# Swapping residues in a minibinder against a Listeria SseB family protein

The target is an SseB family protein from Listeria monocytogenes.

Target sequence: MNEQILLKNDDLLNIIKVLKTNYSKQVEEELYRQMQKSKLLLPAIIREENKISIVKIIDEKENEYLPVFTDWTNFQLYLDSTKESQPIVFTFNEYFNILVADLNLSGIVINPYSHNLVLSRENLNYLEKSQVNIQKGNKFL

Starting binder: MKKWRIIEVEFNVPGLQELLENDDGDDEELRRIFRKIVERLAKEGDPLAVVIVRRLFRRFISRR

Folding the sequences together gives this model.
Amino acid sequence: MNEQILLKNDDLLNIIKVLKTNYSKQVEEELYRQMQKSKLLLPAIIREENKISIVKIIDEKENEYLPVFTDWTNFQLYLDSTKESQPIVFTFNEYFNILVADLNLSGIVINPYSHNLVLSRENLNYLEKSQVNIQKGNKFL
Amino acid sequence: MKKWRIIEVEFNVPGLQELLENDDGDDEELRRIFRKIVERLAKEGDPLAVVIVRRLFRRFISRR
Repeated sequence: MNEQILLKNDDLLNIIKVLKTNYSKQVEEELYRQMQKSKLLLPAIIREENKISIVKIIDEKENEYLPVFTDWTNFQLYLDSTKESQPIVFTFNEYFNILVADLNLSGIVINPYSHNLVLSRENLNYLEKSQVNIQKGNKFL
Repeated sequence: MKKWRIIEVEFNVPGLQELLENDDGDDEELRRIFRKIVERLAKEGDPLAVVIVRRLFRRFISRR
């Protein structure tokens, strides 16, 4: 069975729902802790002639974000607008390293076609602090 | 209704086609091909492509 289809993030989704109905800093910190334990789906496109593409999404202000998805169902909402992408399961360190490596990214968006939770680099400062060891993993936002 | 504009960021990954064509190959051959891909990407200076390719390679290996 493909890990993409089996991926579940029920704890993360519950935290997202609480954040959207009743924001608090404590729930936001819980979100970041859960994200550190989570795998997410990212869209990638494998093309002919030795090419790979990743997808970014852009808001009205031209801010670029990395779209990430908690499960197959939420990824499929994205596919209804395009058919070429395949989901790749990334660990927290992997998708966070994309954000660190590409300074043009303003943040991530979790489930952009449903929950639409936008996390800017500033929102992710807690992740940087909680992951921080300057010597090894300090590049996380 | 909020709409996201979608863009694609494309990377050249020399050797990727060889990896895909050998998806039935033994693990030693796949690791050799993958190492050459990563070494070339590191030399050509695109660290974002390396992150993506490493994850794709794990996917090939875990198909067993």

All structures and binding outcomes here are computer predictions, not measurements.

## The binder's N-terminal loop and first strand

Trial 1. Would Lys2Pro, in the binder's opening loop, be a predicted gain or loss for binding?

Result: Neither one. Lys2 only grazes the target's Asp59, Glu60 and Asn116, and proline grazes just Asn116. Binder Leu48 picks up a contact with target Ala101, to no evident benefit. The lysine seems to contribute little, and the starting design stays.

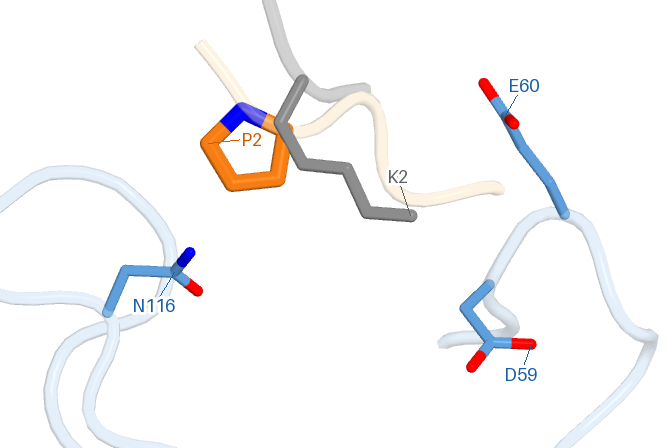
Lys2Pro near target Asp59, Glu60 and Asn116, with the old side chain gray, the new one orange and the target's residues blue. Throughout, dashed lines are the polar contacts of just the one model drawn; the text follows the consensus of the predictions, so the two can differ.

Trial 2. Does Ile6Trp, in the first strand, make this a better binder in the model?

Result: Yes, it does. Isoleucine only brushes the target, whereas tryptophan settles against its Val55, Ile57, Pro67, Tyr78, Pro112 and Tyr113. The broad ring probably covers a hydrophobic, partly aromatic patch that isoleucine can hardly reach. Although binder Trp4 loses its hydrogen bond and packing with target Pro112, this becomes the best design so far.

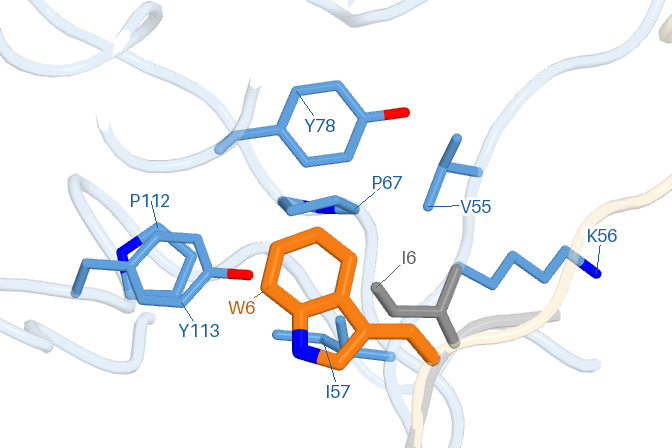
Ile6Trp with target Val55, Ile57, Pro67, Tyr78, Pro112 and Tyr113.

Trial 3. With Trp6 in place, how is Lys2Pro predicted to affect complex formation?

Result: It is predicted to leave it essentially unaffected. Proline rests against target Asn116, where lysine skims Asp59 and Asn116. The closer contact apparently adds little, and Lys2 stays.

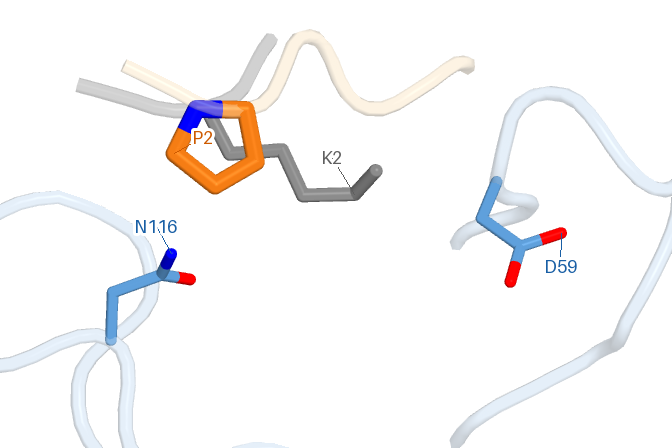
Lys2Pro beside target Asp59 and Asn116.

Trial 4. Would Ile7Val in the first strand, together with Arg55Gly in the third helix, be a predicted gain or loss?

Result: A gain. Val7 keeps isoleucine's backbone hydrogen bond to target Lys56 and its packing with Lys56 and Ile58. Gly55 gives up arginine's salt bridge to target Glu94, its hydrogen bond to the Val89 backbone and most of its contact with Ile88 and Phe90.

Binder Arg58 now bonds to that Val89 backbone, while binder Glu8 and Arg59 gain packing with target Ser53 and Gln86, respectively. Neighbours may be compensating for the lost arginine, but neither swap is tested alone, so neither can take the credit. Both are carried forward.

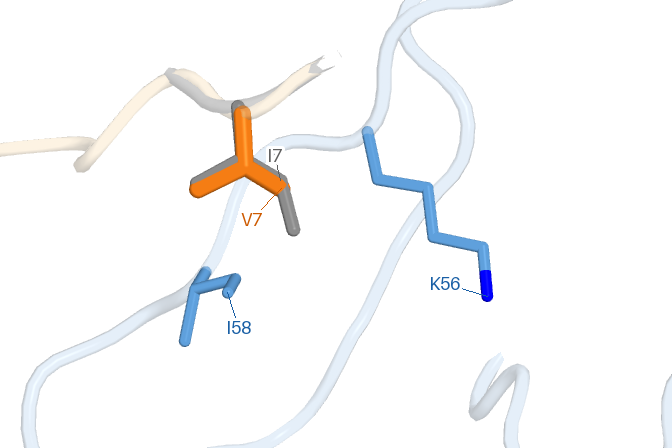
Ile7Val beside target Lys56 and Ile58.

Trial 5. Does Phe11Leu, further along the strand, improve predicted binding?

Result: Yes, it does. Leucine keeps the backbone hydrogen bond to target Ile52 but loses the ring's contact with Ile54. Binder Val9 now meets that Ile54, binder Leu20 reaches target Ile46, and the binder's Ile52 meets the target's Ile52. A few contacts fade, including binder Leu48 with target Ile98. The smaller side chain may let the hydrophobic surfaces fit together more closely, and Leu11 is kept.

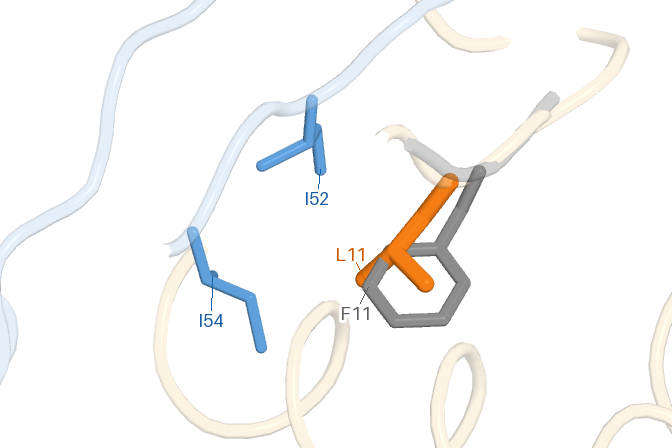
Phe11Leu beside target Ile52 and Ile54.

Trial 6. On this updated design, what does Lys2Pro do to predicted complex formation?

Result: It makes no real difference. Lysine lightly touches target Asp59 and Asn116, and proline only Asn116. Position 2 looks peripheral to the interface, and the swap is dropped.

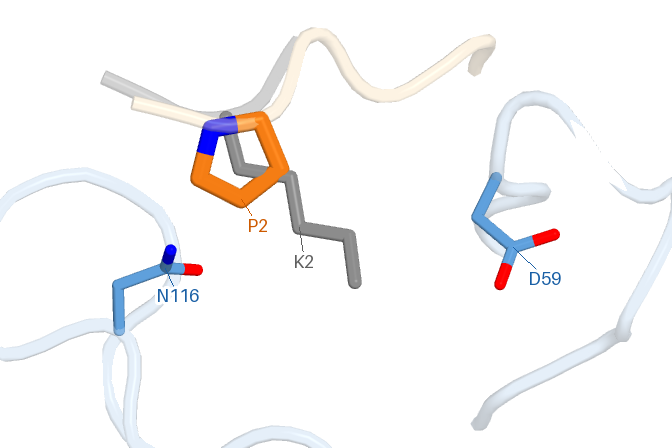
Lys2Pro near target Asp59 and Asn116.

## The helices and the strand beside them

Trial 7. Would Leu56Lys, in the binder's third helix, be a predicted gain or loss?

Result: A large loss. Leucine lies against target Ile46, but lysine finds no lasting partner and the binder sits differently. Binder Arg58 loses its salt bridge to target Glu94 and its hydrogen bond to Val89, and binder Leu48 leaves target Asp102. A charged group is probably costly to bury on this hydrophobic surface. Leu56 stays.

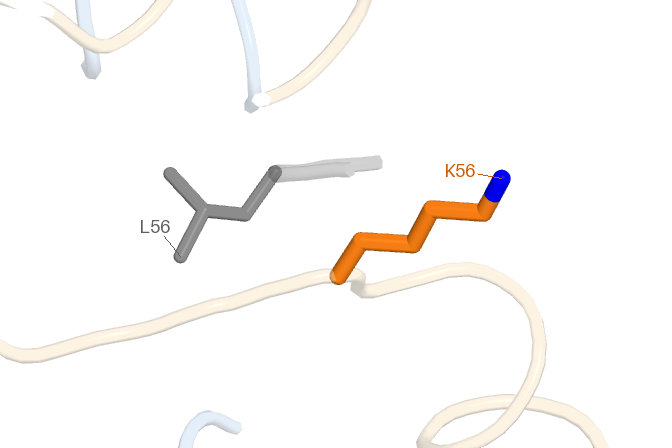
Leu56Lys, with the old binder overlaid on the new pose and no target residue near enough to draw.

Trial 8. Does Trp6Pro, in the first strand, make a better binder in the model?

Result: No, a worse one. Tryptophan's broad contact, reaching target Pro67, Tyr78, Pro112 and Tyr113, shrinks to a light touch on Val55, Lys56 and Ile57. Binder Trp4 regains target Pro112, but that does not make up the difference. As with the original isoleucine, the side chain seems too small for the patch, and proline is also a poor fit for most strands. Trp6 stays.

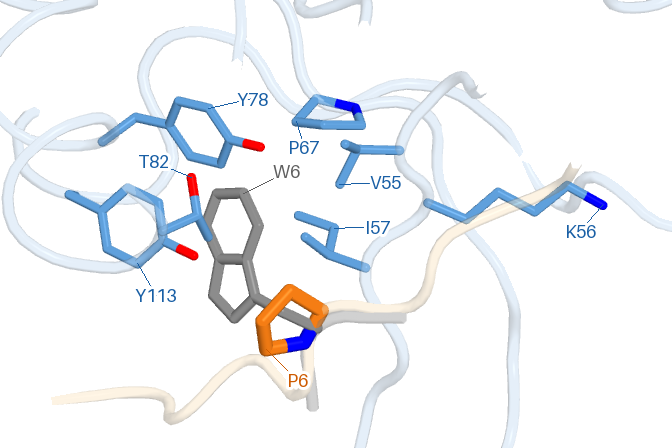
Trp6Pro with target Val55, Lys56, Ile57, Pro67, Tyr78 and Tyr113.

Trial 9. How is Leu16Asp, in the first helix, predicted to affect complex formation?

Result: Complex formation is predicted to be strongly disfavoured. Leu16 nestles against target Asn50 and Ile52 and hydrogen-bonds to Asn50 through its backbone. Aspartate keeps only the packing with Asn50. Binder Val13 also loses its backbone bond to Asn50, and binder Glu10 its salt bridge to target Lys51. Putting a charge beside target Ile52 likely loosens this end of the interface, so the swap is rejected.

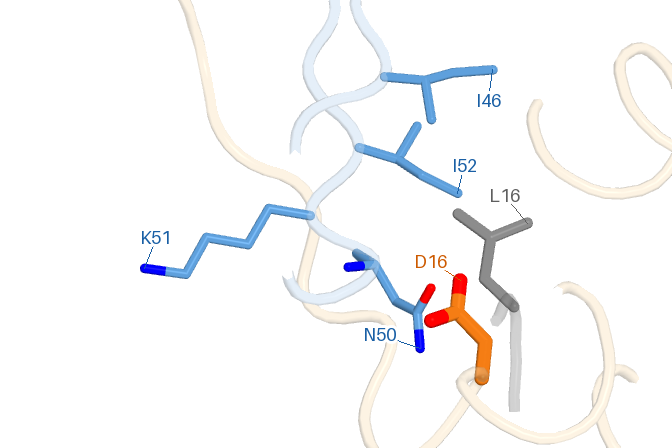
Leu16Asp among target Ile46, Asn50, Lys51 and Ile52.

Trial 10. Would Leu20Val, in the same helix, be a predicted gain or loss?

Result: Neither one. Both side chains contact target Ile46, so a shorter hydrophobic residue seems adequate here. Binder Arg59 loses its hydrogen bonds to the backbone of target Gln86 and Pro87 without a clear penalty. Leu20 stays.

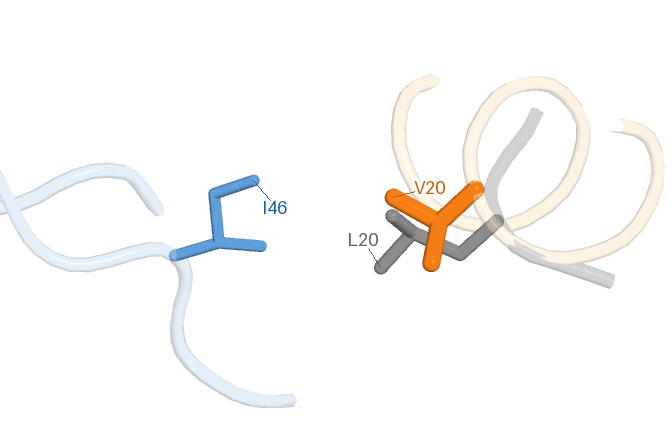
Leu20Val beside target Ile46.

## Around the target's Asn50 loop and the adjoining strand

Trial 11. Does Pro14Asn, in the loop after the binder's strand, improve predicted binding?

Result: No, it weakens it. Either residue only grazes target Asn50, so direct contacts do not explain the loss. Elsewhere the packing is reshuffled: binder Val9 leaves target Ile54, and binder Leu56 trades target Ile46 for Ile88. Proline's rigidity may help hold the loop in shape, and it stays.

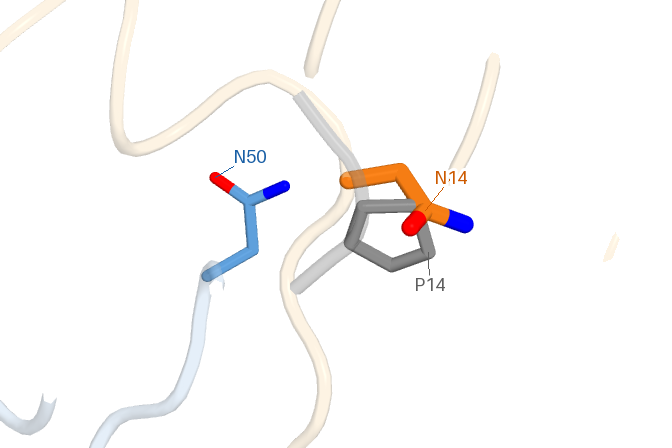
Pro14Asn near target Asn50.

Trial 12. What does Glu8Ile, in the middle of the binder's strand, do to predicted complex formation?

Result: It leaves it about the same. Glutamate's salt bridge to target Arg47 disappears, and isoleucine only skims Ser53, Ile54 and Val55. The salt bridge appears dispensable, perhaps because water competes for such charges. Glu8 is retained.

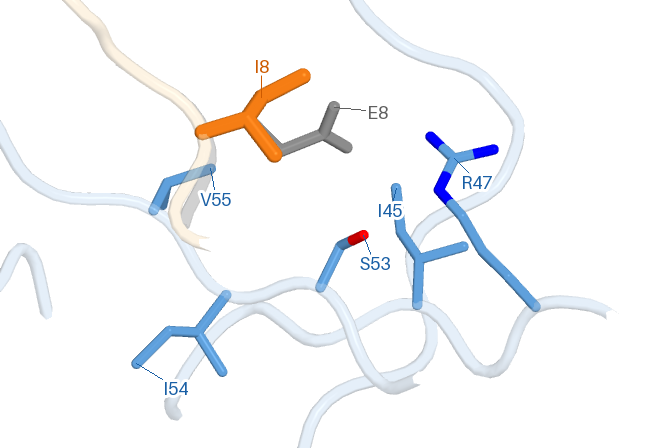
Glu8Ile with target Ile45, Arg47, Ser53, Ile54 and Val55.

## The third helix and the N-terminal loop

Trial 13. Would Pro47Val, early in the binder's third helix, be a predicted gain or loss?

Result: Neither one. Proline and valine both touch target Ala101, and either small nonpolar side chain seems to serve. Binder Leu48 loses contact with target Asp102 at no apparent cost. Pro47 stays.

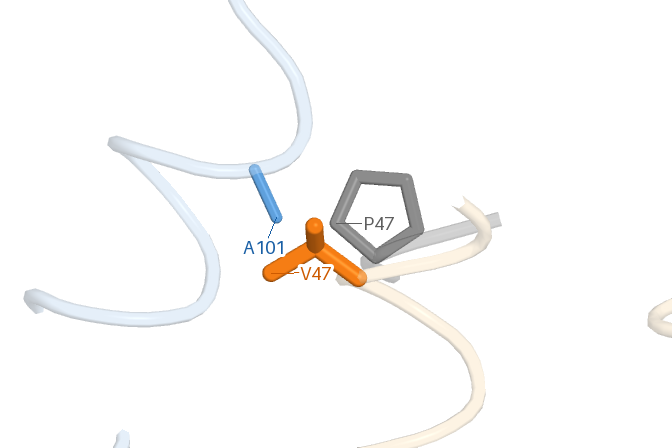
Pro47Val beside target Ala101.

Trial 14. Does Leu56Val, later in that helix, make a better binder in the model?

Result: Yes, it does. Leucine contacts target Ile46, while valine meets Ile46, Ile52 and Ile88 together. The compact, branched side chain probably fits more snugly among these isoleucines. Set beside the lysine trial, this suggests that the site favors hydrophobic character and that shape matters more than length. Val56 joins the best design so far.

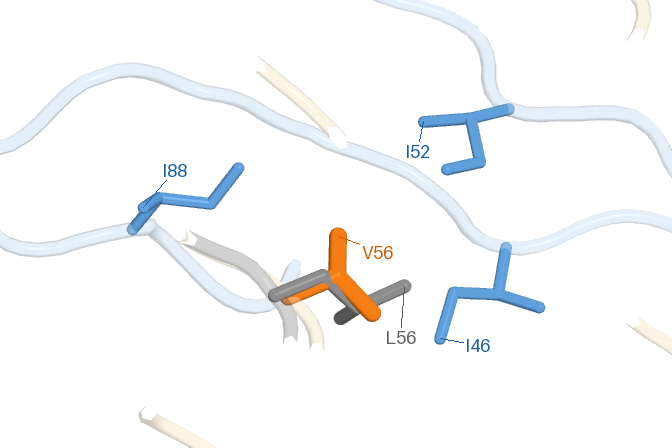
Leu56Val among target Ile46, Ile52 and Ile88.

Trial 15. How are Trp4Tyr in the opening loop and Val50Ile in the third helix together predicted to affect complex formation?

Result: They are predicted to leave it largely unaffected. Tyrosine keeps tryptophan's hydrogen bond to target Asn116 and its packing with Ile57, Asp59, Val109 and Asn116. It gains Pro112 but loses Ile58, Tyr65 and Val118. Binder position 50 has no persistent contact with the target either way. Another aromatic ring seems workable at position 4, though it is tested only in this pair. Neither swap is kept.

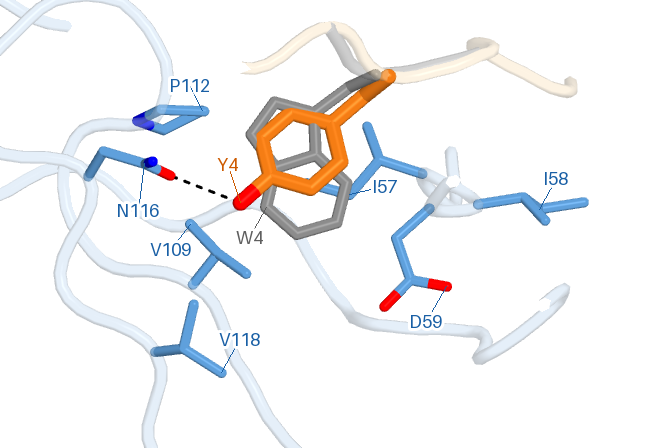
Trp4Tyr with target Ile57, Ile58, Asp59, Val109, Pro112, Asn116 and Val118.

Trial 16. Would Ile52Asp, in the binder's third helix, be a predicted gain or loss?

Result: A large loss. The binder's Ile52 sits against the target's Ile52, Ile54 and Phe90, whereas aspartate holds on to nothing and the binder moves. Its strand suffers too, with Glu8 leaving target Ser53 and Val9 leaving target Ile54. This hydrophobic cluster probably cannot compensate a carboxylate for the water it would have to shed. The swap is rejected.

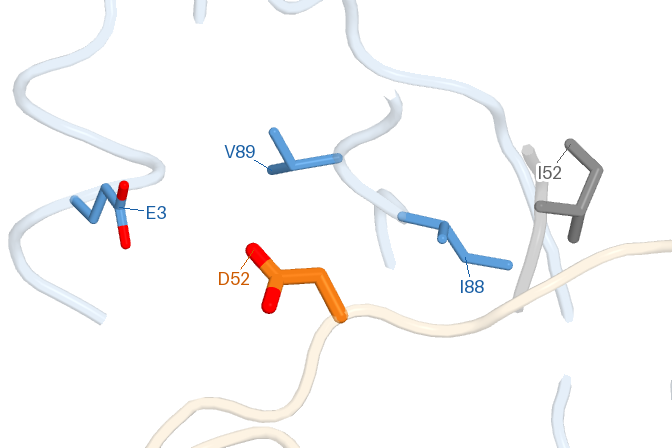
Ile52Asp, with the old binder overlaid on the new pose, and target Glu3, Ile88 and Val89.

## What this target wants from a binder

The best design overall comes from trial 14 and carries Ile6Trp, Ile7Val, Phe11Leu, Arg55Gly and Leu56Val. It is predicted to bind far better than the starting design, with a confidently modelled interface.

Final binder: MKKWRWVEVELNVPGLQELLENDDGDDEELRRIFRKIVERLAKEGDPLAVVIVRGVFRRFISRR

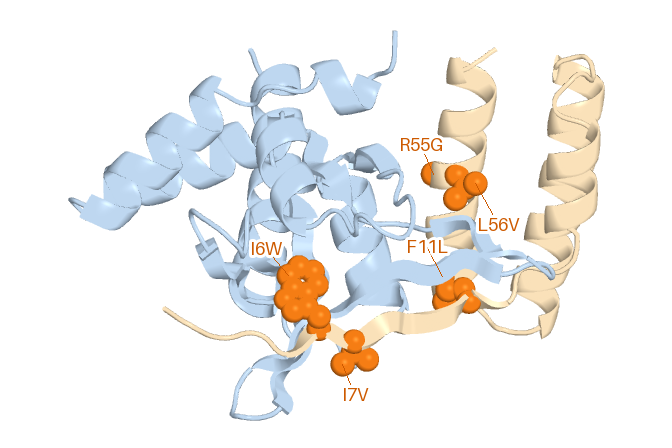
The whole final complex, with the target pale blue, the binder pale orange and the side chains that differ from the start as orange spheres.

The predictions favor a binder strand paired with the target's strand from Ile52 to Ile58, through backbone hydrogen bonds at binder positions 5, 7, 9 and 11. At one end, they favor a large aromatic at position 6, covering the target patch around Pro67, Tyr78 and Tyr113, alongside another aromatic at position 4. At the other, they prefer leucine to phenylalanine at 11, proline to asparagine at 14, and a hydrophobic residue at 16, next to target Asn50 and Ile52.

On the third helix, they favor isoleucine at 52 and a compact valine at 56, facing the target's Ile46, Ile52, Ile54, Ile88 and Phe90. Binder Arg58 and Arg59 add polar contacts nearby, though neither is tested by a swap. Positions 2, 8, 20 and 47 tolerate the alternatives tried.

Above all, the predictions argue against putting charge into the hydrophobic contacts at binder positions 16, 52 and 56, and, less strongly, against giving up the large ring at position 6.